# Reshaping a nanobody against a VapC family toxin

The surface covered by the starting nanobody combined two loops with neighbouring helices, where glutamates and arginines surrounded a small hydrophobic patch. It belonged to a VapC family toxin of a type II toxin-antitoxin system from Alphaproteobacteria.

Target sequence: MKFVLADTSVWIDHFRASSPEFDAELRRKNVLMHEFVKGELSLGNLARRRLALAMLDRLDGISTARNSEVLELVEENKLFGRGIGWVDVHLLASLRLRADVRLWTRDKRLYRAAEDLGFGVSGLH

Starting nanobody: EVQLVESGGGLVQAGGSLRLSCVASGITPSRLLQAWYRQPPGNERDWVATIGKNFPFKADSVKGRFTVSRDNAKNTLYLQMNSLEPEDTATYYCWDVDNRIWGQGTLVTVSS

In silico complex, binder last:
């Protein structure tokens, strides 16, 4: 899978101490930004805030699923009660709309949910 | 068995228009959630557009030029391509979201 969708946890870790693997995907322009992840990051205490937000704005976006599609995904795949949040299920819904994007996450519960849905995943270490 | 068959490809001059069709069989109409991808010669498949249950999404590279639509009565996905450019030359594939199945592709060639 060519493209990567990173969750908020991966971005927070990147801002604290970048990794060679994630930096390589950024340089290749393979990292897609979800508007809700950008929203969560914008609520954080960002060092060099203006520069960080400008960098996030230059990333290619992934489409945001409609809330009704997300709720259908949750019910059809029993994603409720698994300790994953609304932004997390929105990421899964956006992944479902694409054949060429994998999830990058540090959250074991989100990682497992993505695997159960048959999505490509990375980022657990 | 789920099958997807693309048609409507061909040779067209730059600035021209073309409409592609993807006919689905073995899928219930209420579950038609499908996308268009394209594979330029010697390259990977690139996302073009996805139609959600009630709304379309399009790649930035084709925004404003391509329109995706669906006729649920005919189990058919459409891609209307306008203002075609030589870089739009590719084999175009439809992809079914739920079944994760590809069609066989239809070739579009845009001459300068």
């Amino acid at each position: 899978m060519k493209f990567v969708l990173a969750d908020t946890s991966v971005w927070i870790d990147h801002f604290r101490a970048s990794s060679p693997e994630f930096d390589a995907e950024l340089r290749r322009k393979n990292v897609l930004m979800h508007e809700f992840v950008k929203g969560e990051l914008s609520l954080g205490n960002l060092a060099r805030r203006r520069l960080a937000l400008a960098m996030l704005d230059r990333l290619d976006g992934i489409s945001t699923a409609r809330n009704s599609e997300v709720l259908e995904l949750v019910e059809e795949n029993k994603l409720f009660g698994r300790g994953i949040g609304w932004v997390d299920v929105h990421l899964l819904a956006s992944l479902r709309l694409r054949a060429d994007v994998r999830l990058w996450t540090r959250d074991k519960r989100l990682y497992r949910a993505a695997e159960d849905l048959g999505f490509g995943v990375s980022g657990l270490h | 068995e789920v099958q997807l068959v693309e048609s409507g490809g061909g040779l067209v001059q730059a600035g021209g228009s073309l409409r592609l069709s993807c006919v689905a069989s073995g899928i219930t109409p209420s579950r038609l959630l499908q996308a268009w991808y394209r594979q330029p010669p010697g390259n990977e498949r690139d996302w073009v557009a996805t139609i959600g249950k009630n709304f379309p999404f399009k790649a930035d590279s084709v925004k404003g030029r391509f329109t995706v639509s669906r006729d649920n009565a005919k189990n058919t996905l459409y891609l209307q391509m306008n203002s075609l450019e030589p870089e739009d030359t590719a084999t175009y594939y439809c992809w079914d979201v739920d079944n994760r199945i590809w069609g066989q592709g239809t070739l579009v060639t845009v001459s300068s």

All structures and binding outcomes described here were predicted by computation rather than measured. Residues are numbered sequentially along each chain, not by an antibody scheme. Each candidate was made by swapping binder residues in the current lead, the best design up to that point, and was compared with it.

## 1. R100Q

R100Q likely made the binder neither tighter nor looser than the current lead. Arg100, in the binder's CDR3, had only grazed target Phe119, and the neutral glutamine found no lasting partner. There was apparently little to lose, and the starting design remained the lead.

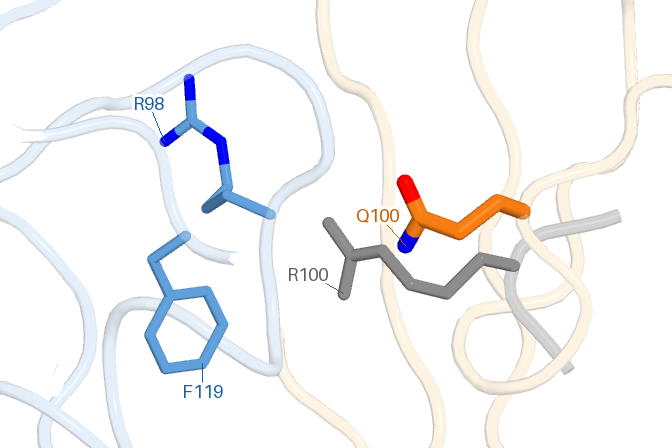
R100Q near target Arg98 and Phe119, with the old side chain gray, the new one orange and target residues blue. Throughout, dashed lines are the polar contacts of just the one model drawn; the text counts only contacts that most of the models share.

## 2. F55W

Taken alone, the F55W variant was expected to bind about as tightly as the current lead. In CDR2, tryptophan lay against target Arg66 just as phenylalanine had. Either ring can offer an arginine a flat face, and the larger one added no partner. The swap was not kept.

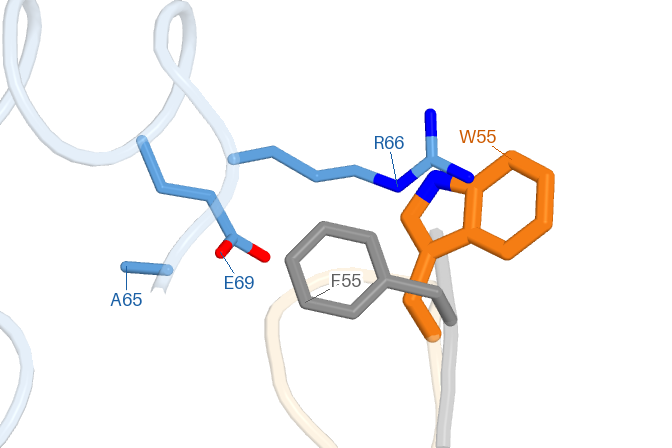
F55W beside target Ala65, Arg66 and Glu69.

## 3. L33K/G52T/F57S/V97P

The predicted affinity of L33K/G52T/F57S/V97P came out behind that of the current lead. Binder Leu33 and Val97 had rested against target Arg96, binder Gly52 had brushed target Glu69, and binder Phe57 had covered target Ser63, Ala65 and Leu97. The candidate could not be placed reliably on the toxin. Losing several hydrophobic contacts was a plausible cause, but no single swap could be blamed.

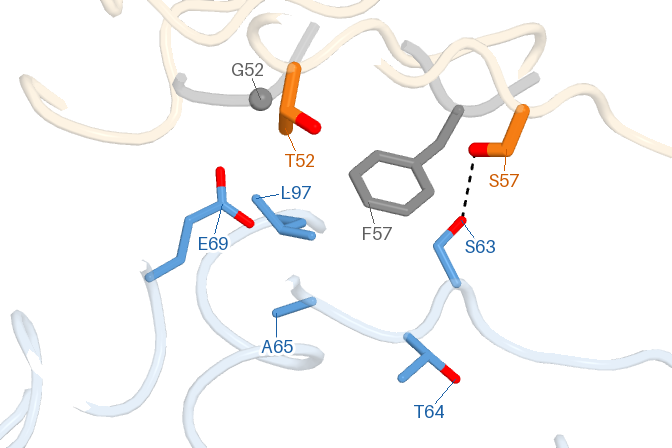
F57S and G52T near target Ser63, Ala65, Glu69 and Leu97.

## 4. V97L

The model suggested that V97L had little effect on recognition of the target. Like valine, leucine at this CDR3 position leaned on target Arg96. Its extra carbon reached nothing new, and the lead stood.

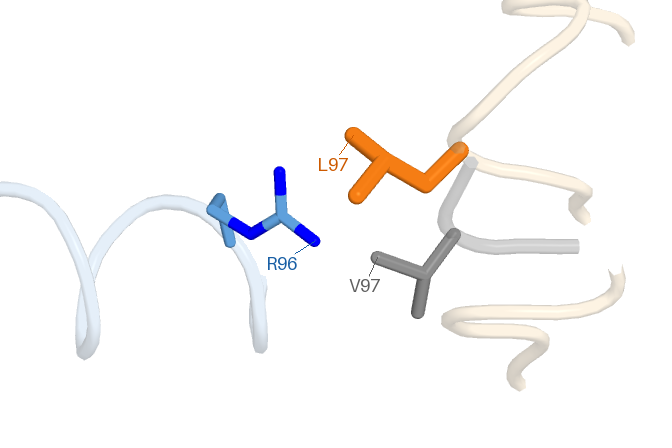
V97L beside target Arg96.

## 5. F57Y

With F57Y, predicted binding improved greatly. The CDR2 ring still covered target Ser63, Ala65 and Leu97, but now also touched Glu69 and formed hydrogen bonds to that glutamate and the backbone of Arg66. Tyrosine differs from phenylalanine only by a hydroxyl, which seemed to satisfy polar groups at the edge of the patch without sacrificing packing. This candidate became the current lead.

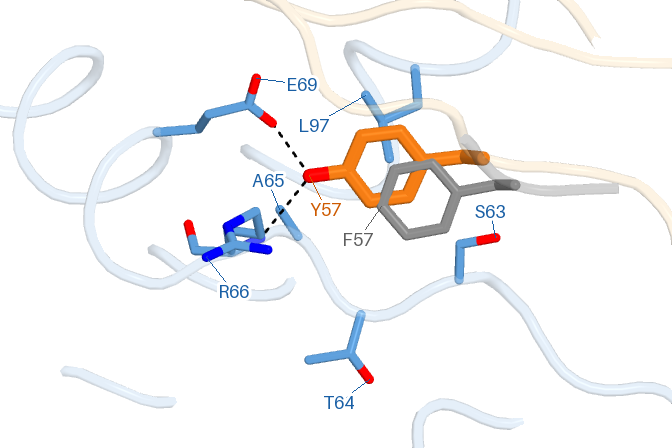
F57Y among target Ser63, Ala65, Arg66, Glu69 and Leu97.

## 6. Y57D

Y57D likely made the binder far looser than the current lead. Aspartate traded all the tyrosine's contacts for a hydrogen bond to target Ser63, and binder Thr50 lost its bond to the backbone of target Leu97. New contacts elsewhere, including those of binder Asn54 with target Arg66, did not compensate. A short, charged side chain was presumably poor cover for this partly hydrophobic site.

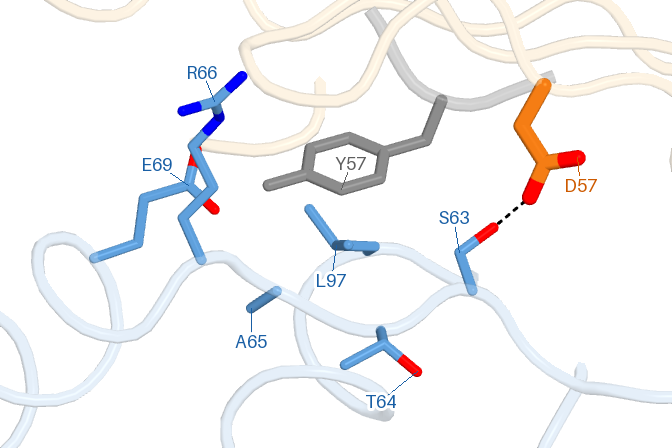
Y57D among target Ser63, Ala65, Arg66, Glu69 and Leu97.

## 7. T50L/F55W/Y57R/D98Q

The T50L/F55W/Y57R/D98Q variant was expected to bind much less tightly than the current lead. Binder Arg57 paired with target Glu69 and bonded to the Thr64 backbone, but lacked the tyrosine's packing. Binder Leu50 touched target Leu97 without the former hydrogen bond, and binder Gln98 gave up the salt bridge to target Arg96. Binder Trp55 stayed against target Arg66; since that swap had been neutral earlier, the other three were likelier causes.

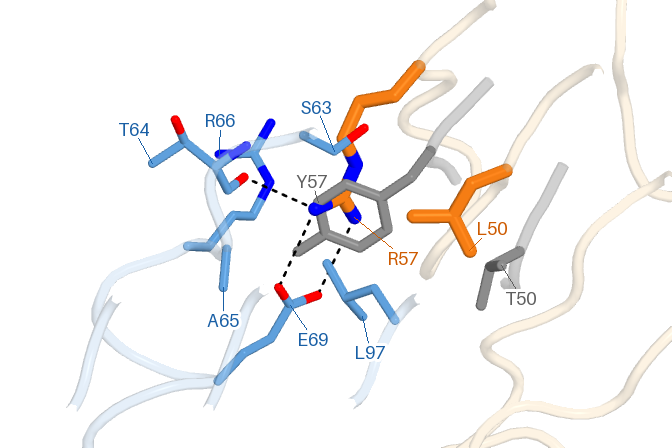
Y57R and T50L near target Thr64, Glu69 and Leu97.

## 8. T50W

Set against the current lead, the computed affinity of T50W came out far behind. Thr50, in the binder's CDR2, had both nestled against target Leu97 and hydrogen-bonded to its backbone. With tryptophan, no dependable binding arrangement emerged, perhaps because the bulky ring could not reproduce that close polar fit.

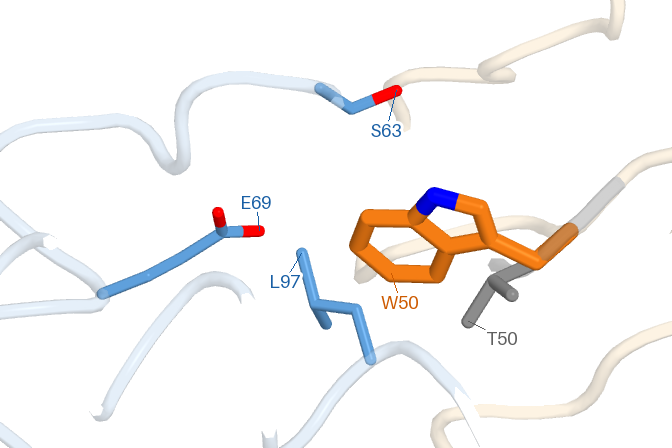
T50W near target Ser63, Glu69 and Leu97.

## 9. T50P

The model suggested that T50P severely hindered recognition. Proline, which cannot donate a hydrogen bond, kept no stable contact with the target. The binder shifted, and its Lys53 let go of target Glu69 and Glu72. That a small replacement also fared badly suggested that threonine's chemistry mattered as well as its size.

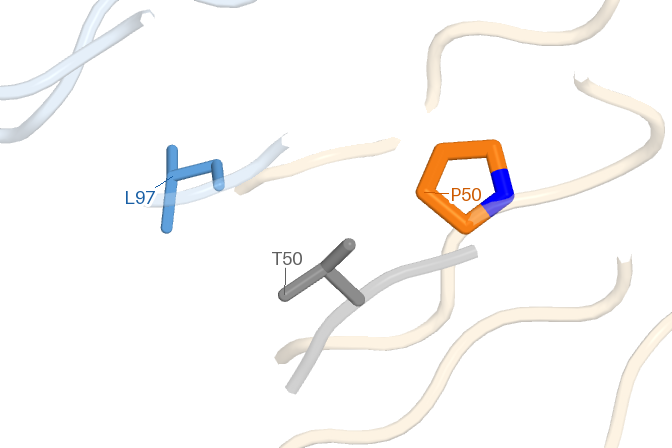
T50P beside target Leu97.

## 10. L33Y

With L33Y, predicted binding improved. Leucine in CDR1 had touched only target Arg96; tyrosine lay against both Arg96 and Leu97 and hydrogen-bonded to Glu69 and Arg96. A ring with a polar tip appeared to suit this mixed surface, even though binder Asp98 lost its salt bridge to target Arg96 and binder Lys53 its backbone bond to target Glu69. The candidate became the current lead, carrying F57Y with it.

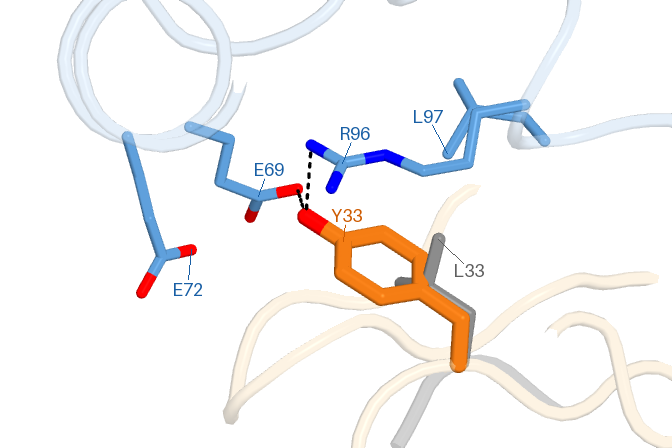
L33Y among target Glu69, Glu72, Arg96 and Leu97.

## 11. Y57L

Y57L likely made the binder much looser than the current lead. Leucine touched only target Ser63 and could not replace the hydrogen bonds to Arg66 and Glu69. Binder Tyr33 also came away from target Arg96. Hydrophobicity alone seemed insufficient at position 57, and tyrosine stayed.

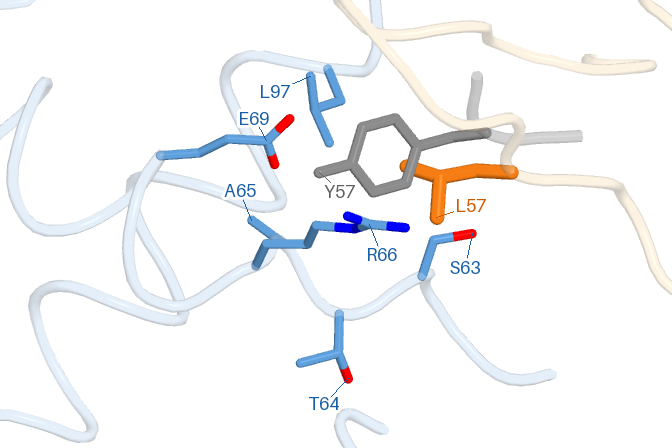
Y57L among target Ser63, Ala65, Arg66, Glu69 and Leu97.

## 12. L32S/K53R/F55Y/V97S

Taken together, L32S/K53R/F55Y/V97S gave a variant expected to bind more tightly than the current lead. Binder Arg53 kept the lysine's salt bridge to target Glu72, added one to Glu76 and restored the backbone bond to Glu69, although it approached the like-charged Arg96. Binder Ser97 exchanged valine's packing for a hydrogen bond to the backbone of target Arg96, while binder Tyr33 lost its bond to that arginine.

Binder Tyr55 still lay against target Arg66, and position 32 made no lasting contact before or after. The new polar contacts may have helped, but no swap could be credited individually. All four passed into the current lead.

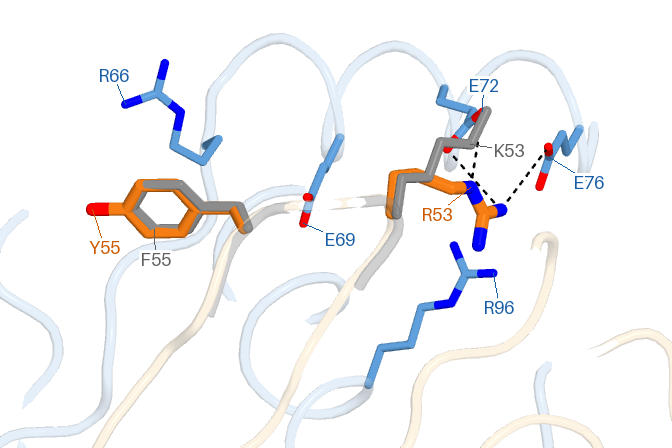
K53R and F55Y near target Arg66, Glu69, Glu72, Glu76 and Arg96.

## 13. T50E

The predicted affinity of T50E fell far behind that of the current lead. Glutamate bonded to target Ser63 instead of engaging Leu97. The binder moved, separating its Tyr33 from target Glu69 and Arg96. As with tryptophan and proline, the absence of threonine's hold on target Leu97 seemed costly.

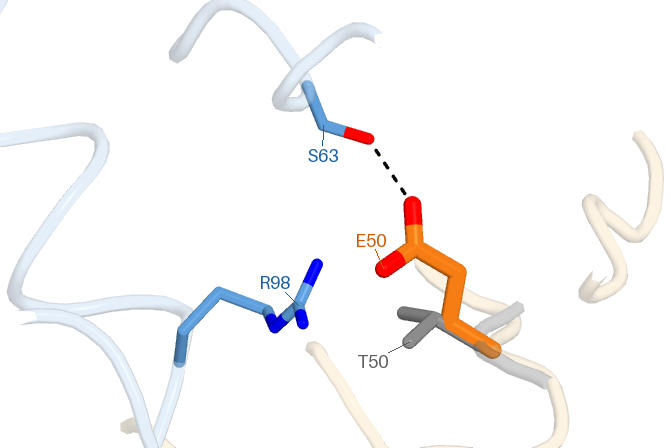
T50E near target Ser63 and Arg98, with the old binder laid onto the new pose.

## 14. Y57L

The model suggested that Y57L, now made in the updated lead, hindered recognition. Leucine reached target Leu97 as well as Ser63, and binder Tyr55 picked up a hydrogen bond to target Glu69. This partial substitution might explain why the loss was milder than before, but it did not match Tyr57.

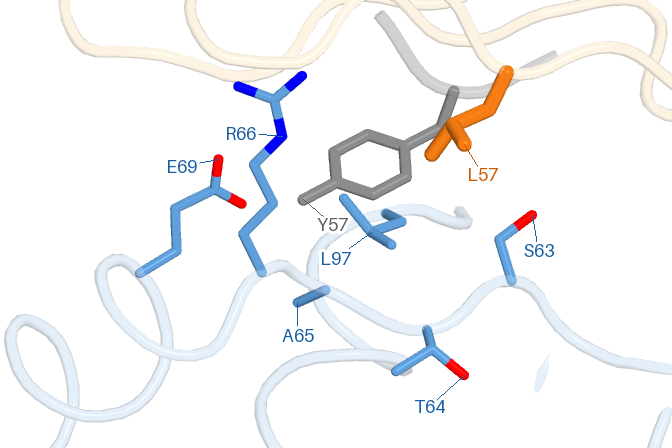
Y57L in the updated lead, near target Ser63, Arg66, Glu69 and Leu97.

## 15. R100K

With R100K, predicted binding was essentially unaffected. In the current lead, binder Arg100 touched target Gly118 and bonded to the Leu117 backbone; lysine merely skimmed those residues and Phe119. These contacts appeared to contribute little, and the swap was not kept.

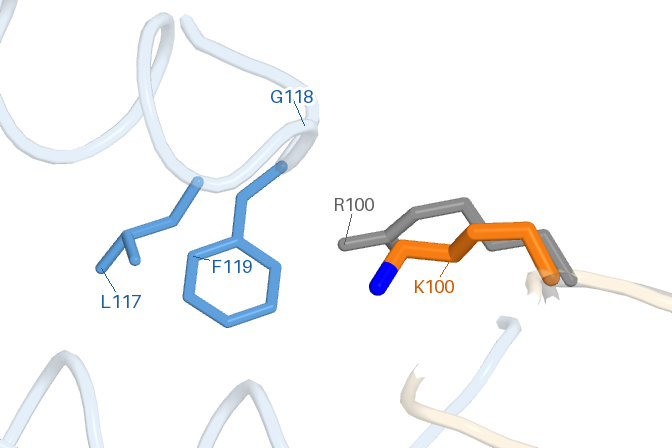
R100K beside target Leu117, Gly118 and Phe119.

## 16. Y55H

Y55H likely left the binder about as tight as the current lead. Histidine preserved the ring contact with target Arg66 and added a hydrogen bond to it. The extra bond brought no evident gain, so tyrosine remained.

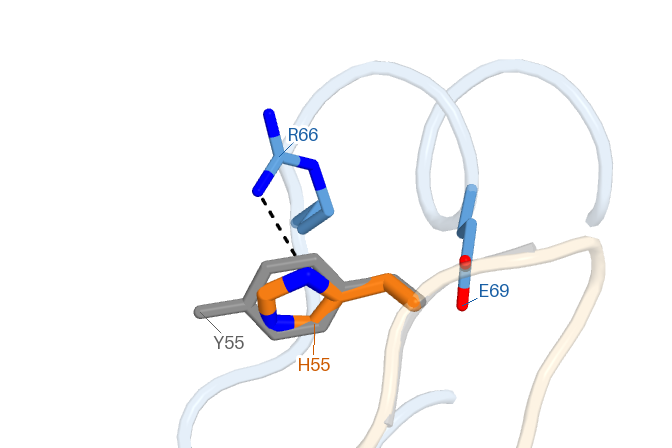
Y55H beside target Arg66 and Glu69.

## 17. R53H

Taken alone, the R53H variant was expected to bind about as well as the current lead. Histidine touched and hydrogen-bonded to target Glu72, giving up the salt bridges and the backbone bond to Glu69. Relief of repulsion from target Arg96 may have offset those losses, or the bridges may have been worth little. Arginine was retained.

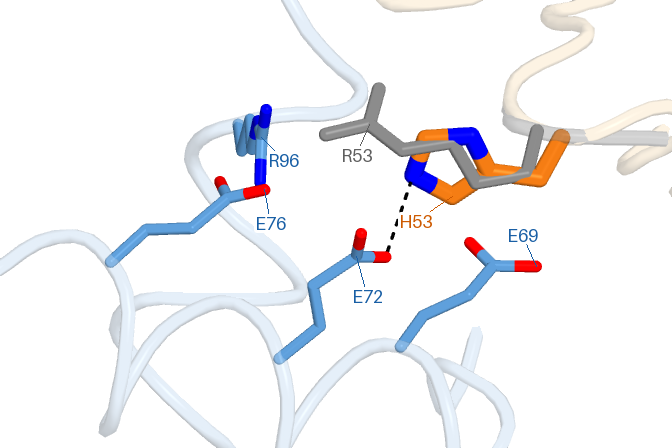
R53H among target Glu69, Glu72, Glu76 and Arg96.

## 18. Y33D

The computed affinity of Y33D came out behind that of the current lead. Aspartate formed a salt bridge with target Arg96 but lost the tyrosine's contacts with Glu69 and Leu97. Spanning these residues apparently mattered more than matching one charge.

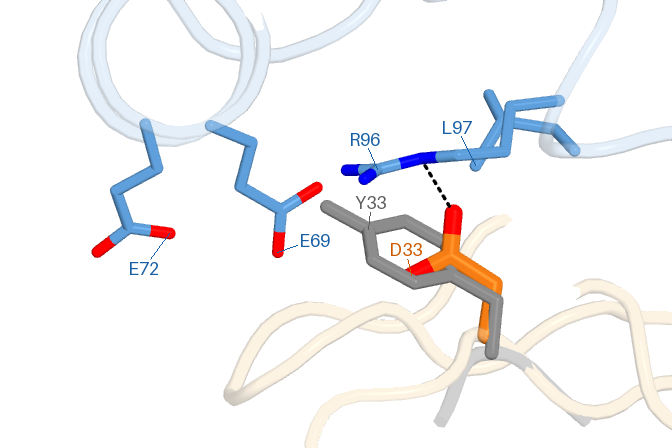
Y33D among target Glu69, Glu72, Arg96 and Leu97.

## 19. Y57N

The model suggested that Y57N greatly hindered recognition. Asparagine made only glancing contact with target Thr64 and Leu97. Although able to hydrogen-bond, it presumably lacked the ring's reach and breadth, and the lead was unchanged.

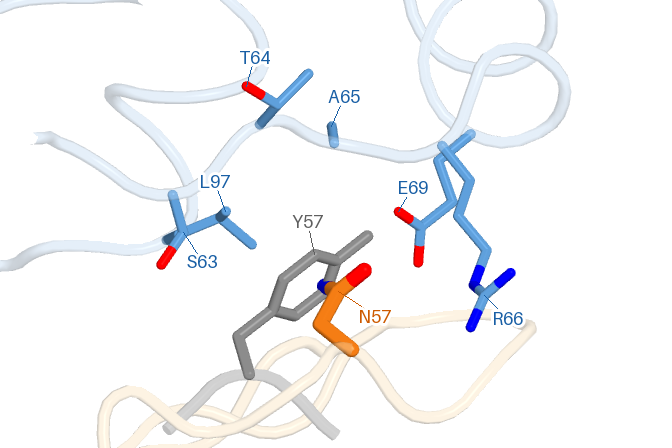
Y57N among target Thr64, Arg66, Glu69 and Leu97.

## The best design and what the predictions favored

The best design was candidate 12, which carried L32S/L33Y/K53R/F55Y/F57Y/V97S. It was predicted to bind far better than the starting nanobody, with a confidently modelled interface.

Final nanobody: EVQLVESGGGLVQAGGSLRLSCVASGITPSRSYQAWYRQPPGNERDWVATIGRNYPYKADSVKGRFTVSRDNAKNTLYLQMNSLEPEDTATYYCWDSDNRIWGQGTLVTVSS

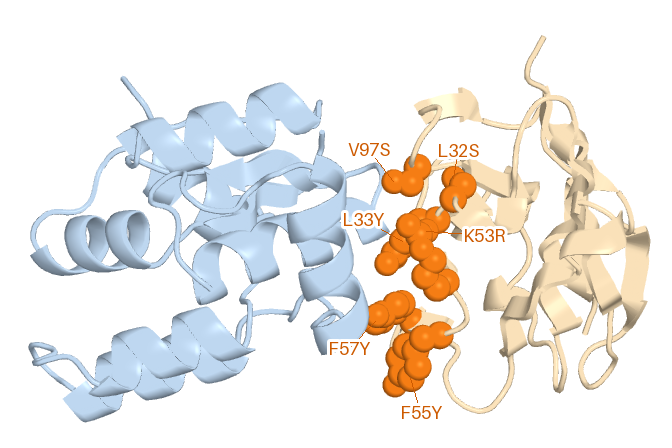
The final complex, with the target pale blue, the binder pale orange and side chains that differ from the start as orange spheres.

The predictions favored a binder gathered around target Leu97 and Glu69. Tyrosines at binder positions 57 and 33 each lay against both residues and hydrogen-bonded to the glutamate, while binder Thr50 held the Leu97 backbone. Binder Tyr37, Trp47, Trp95 and Trp102 covered the target loop from Arg98 to Asp100, though their importance was never tested.

Elsewhere, the predictions allowed more freedom. Binder position 55 accepted several aromatic rings against target Arg66, position 53 took arginine or histidine beside target Glu72, and position 100 tolerated glutamine or lysine. They argued against bulky, acidic or proline replacements for Thr50, and against trading either key tyrosine for a shorter side chain, even one offering a new hydrogen bond or salt bridge.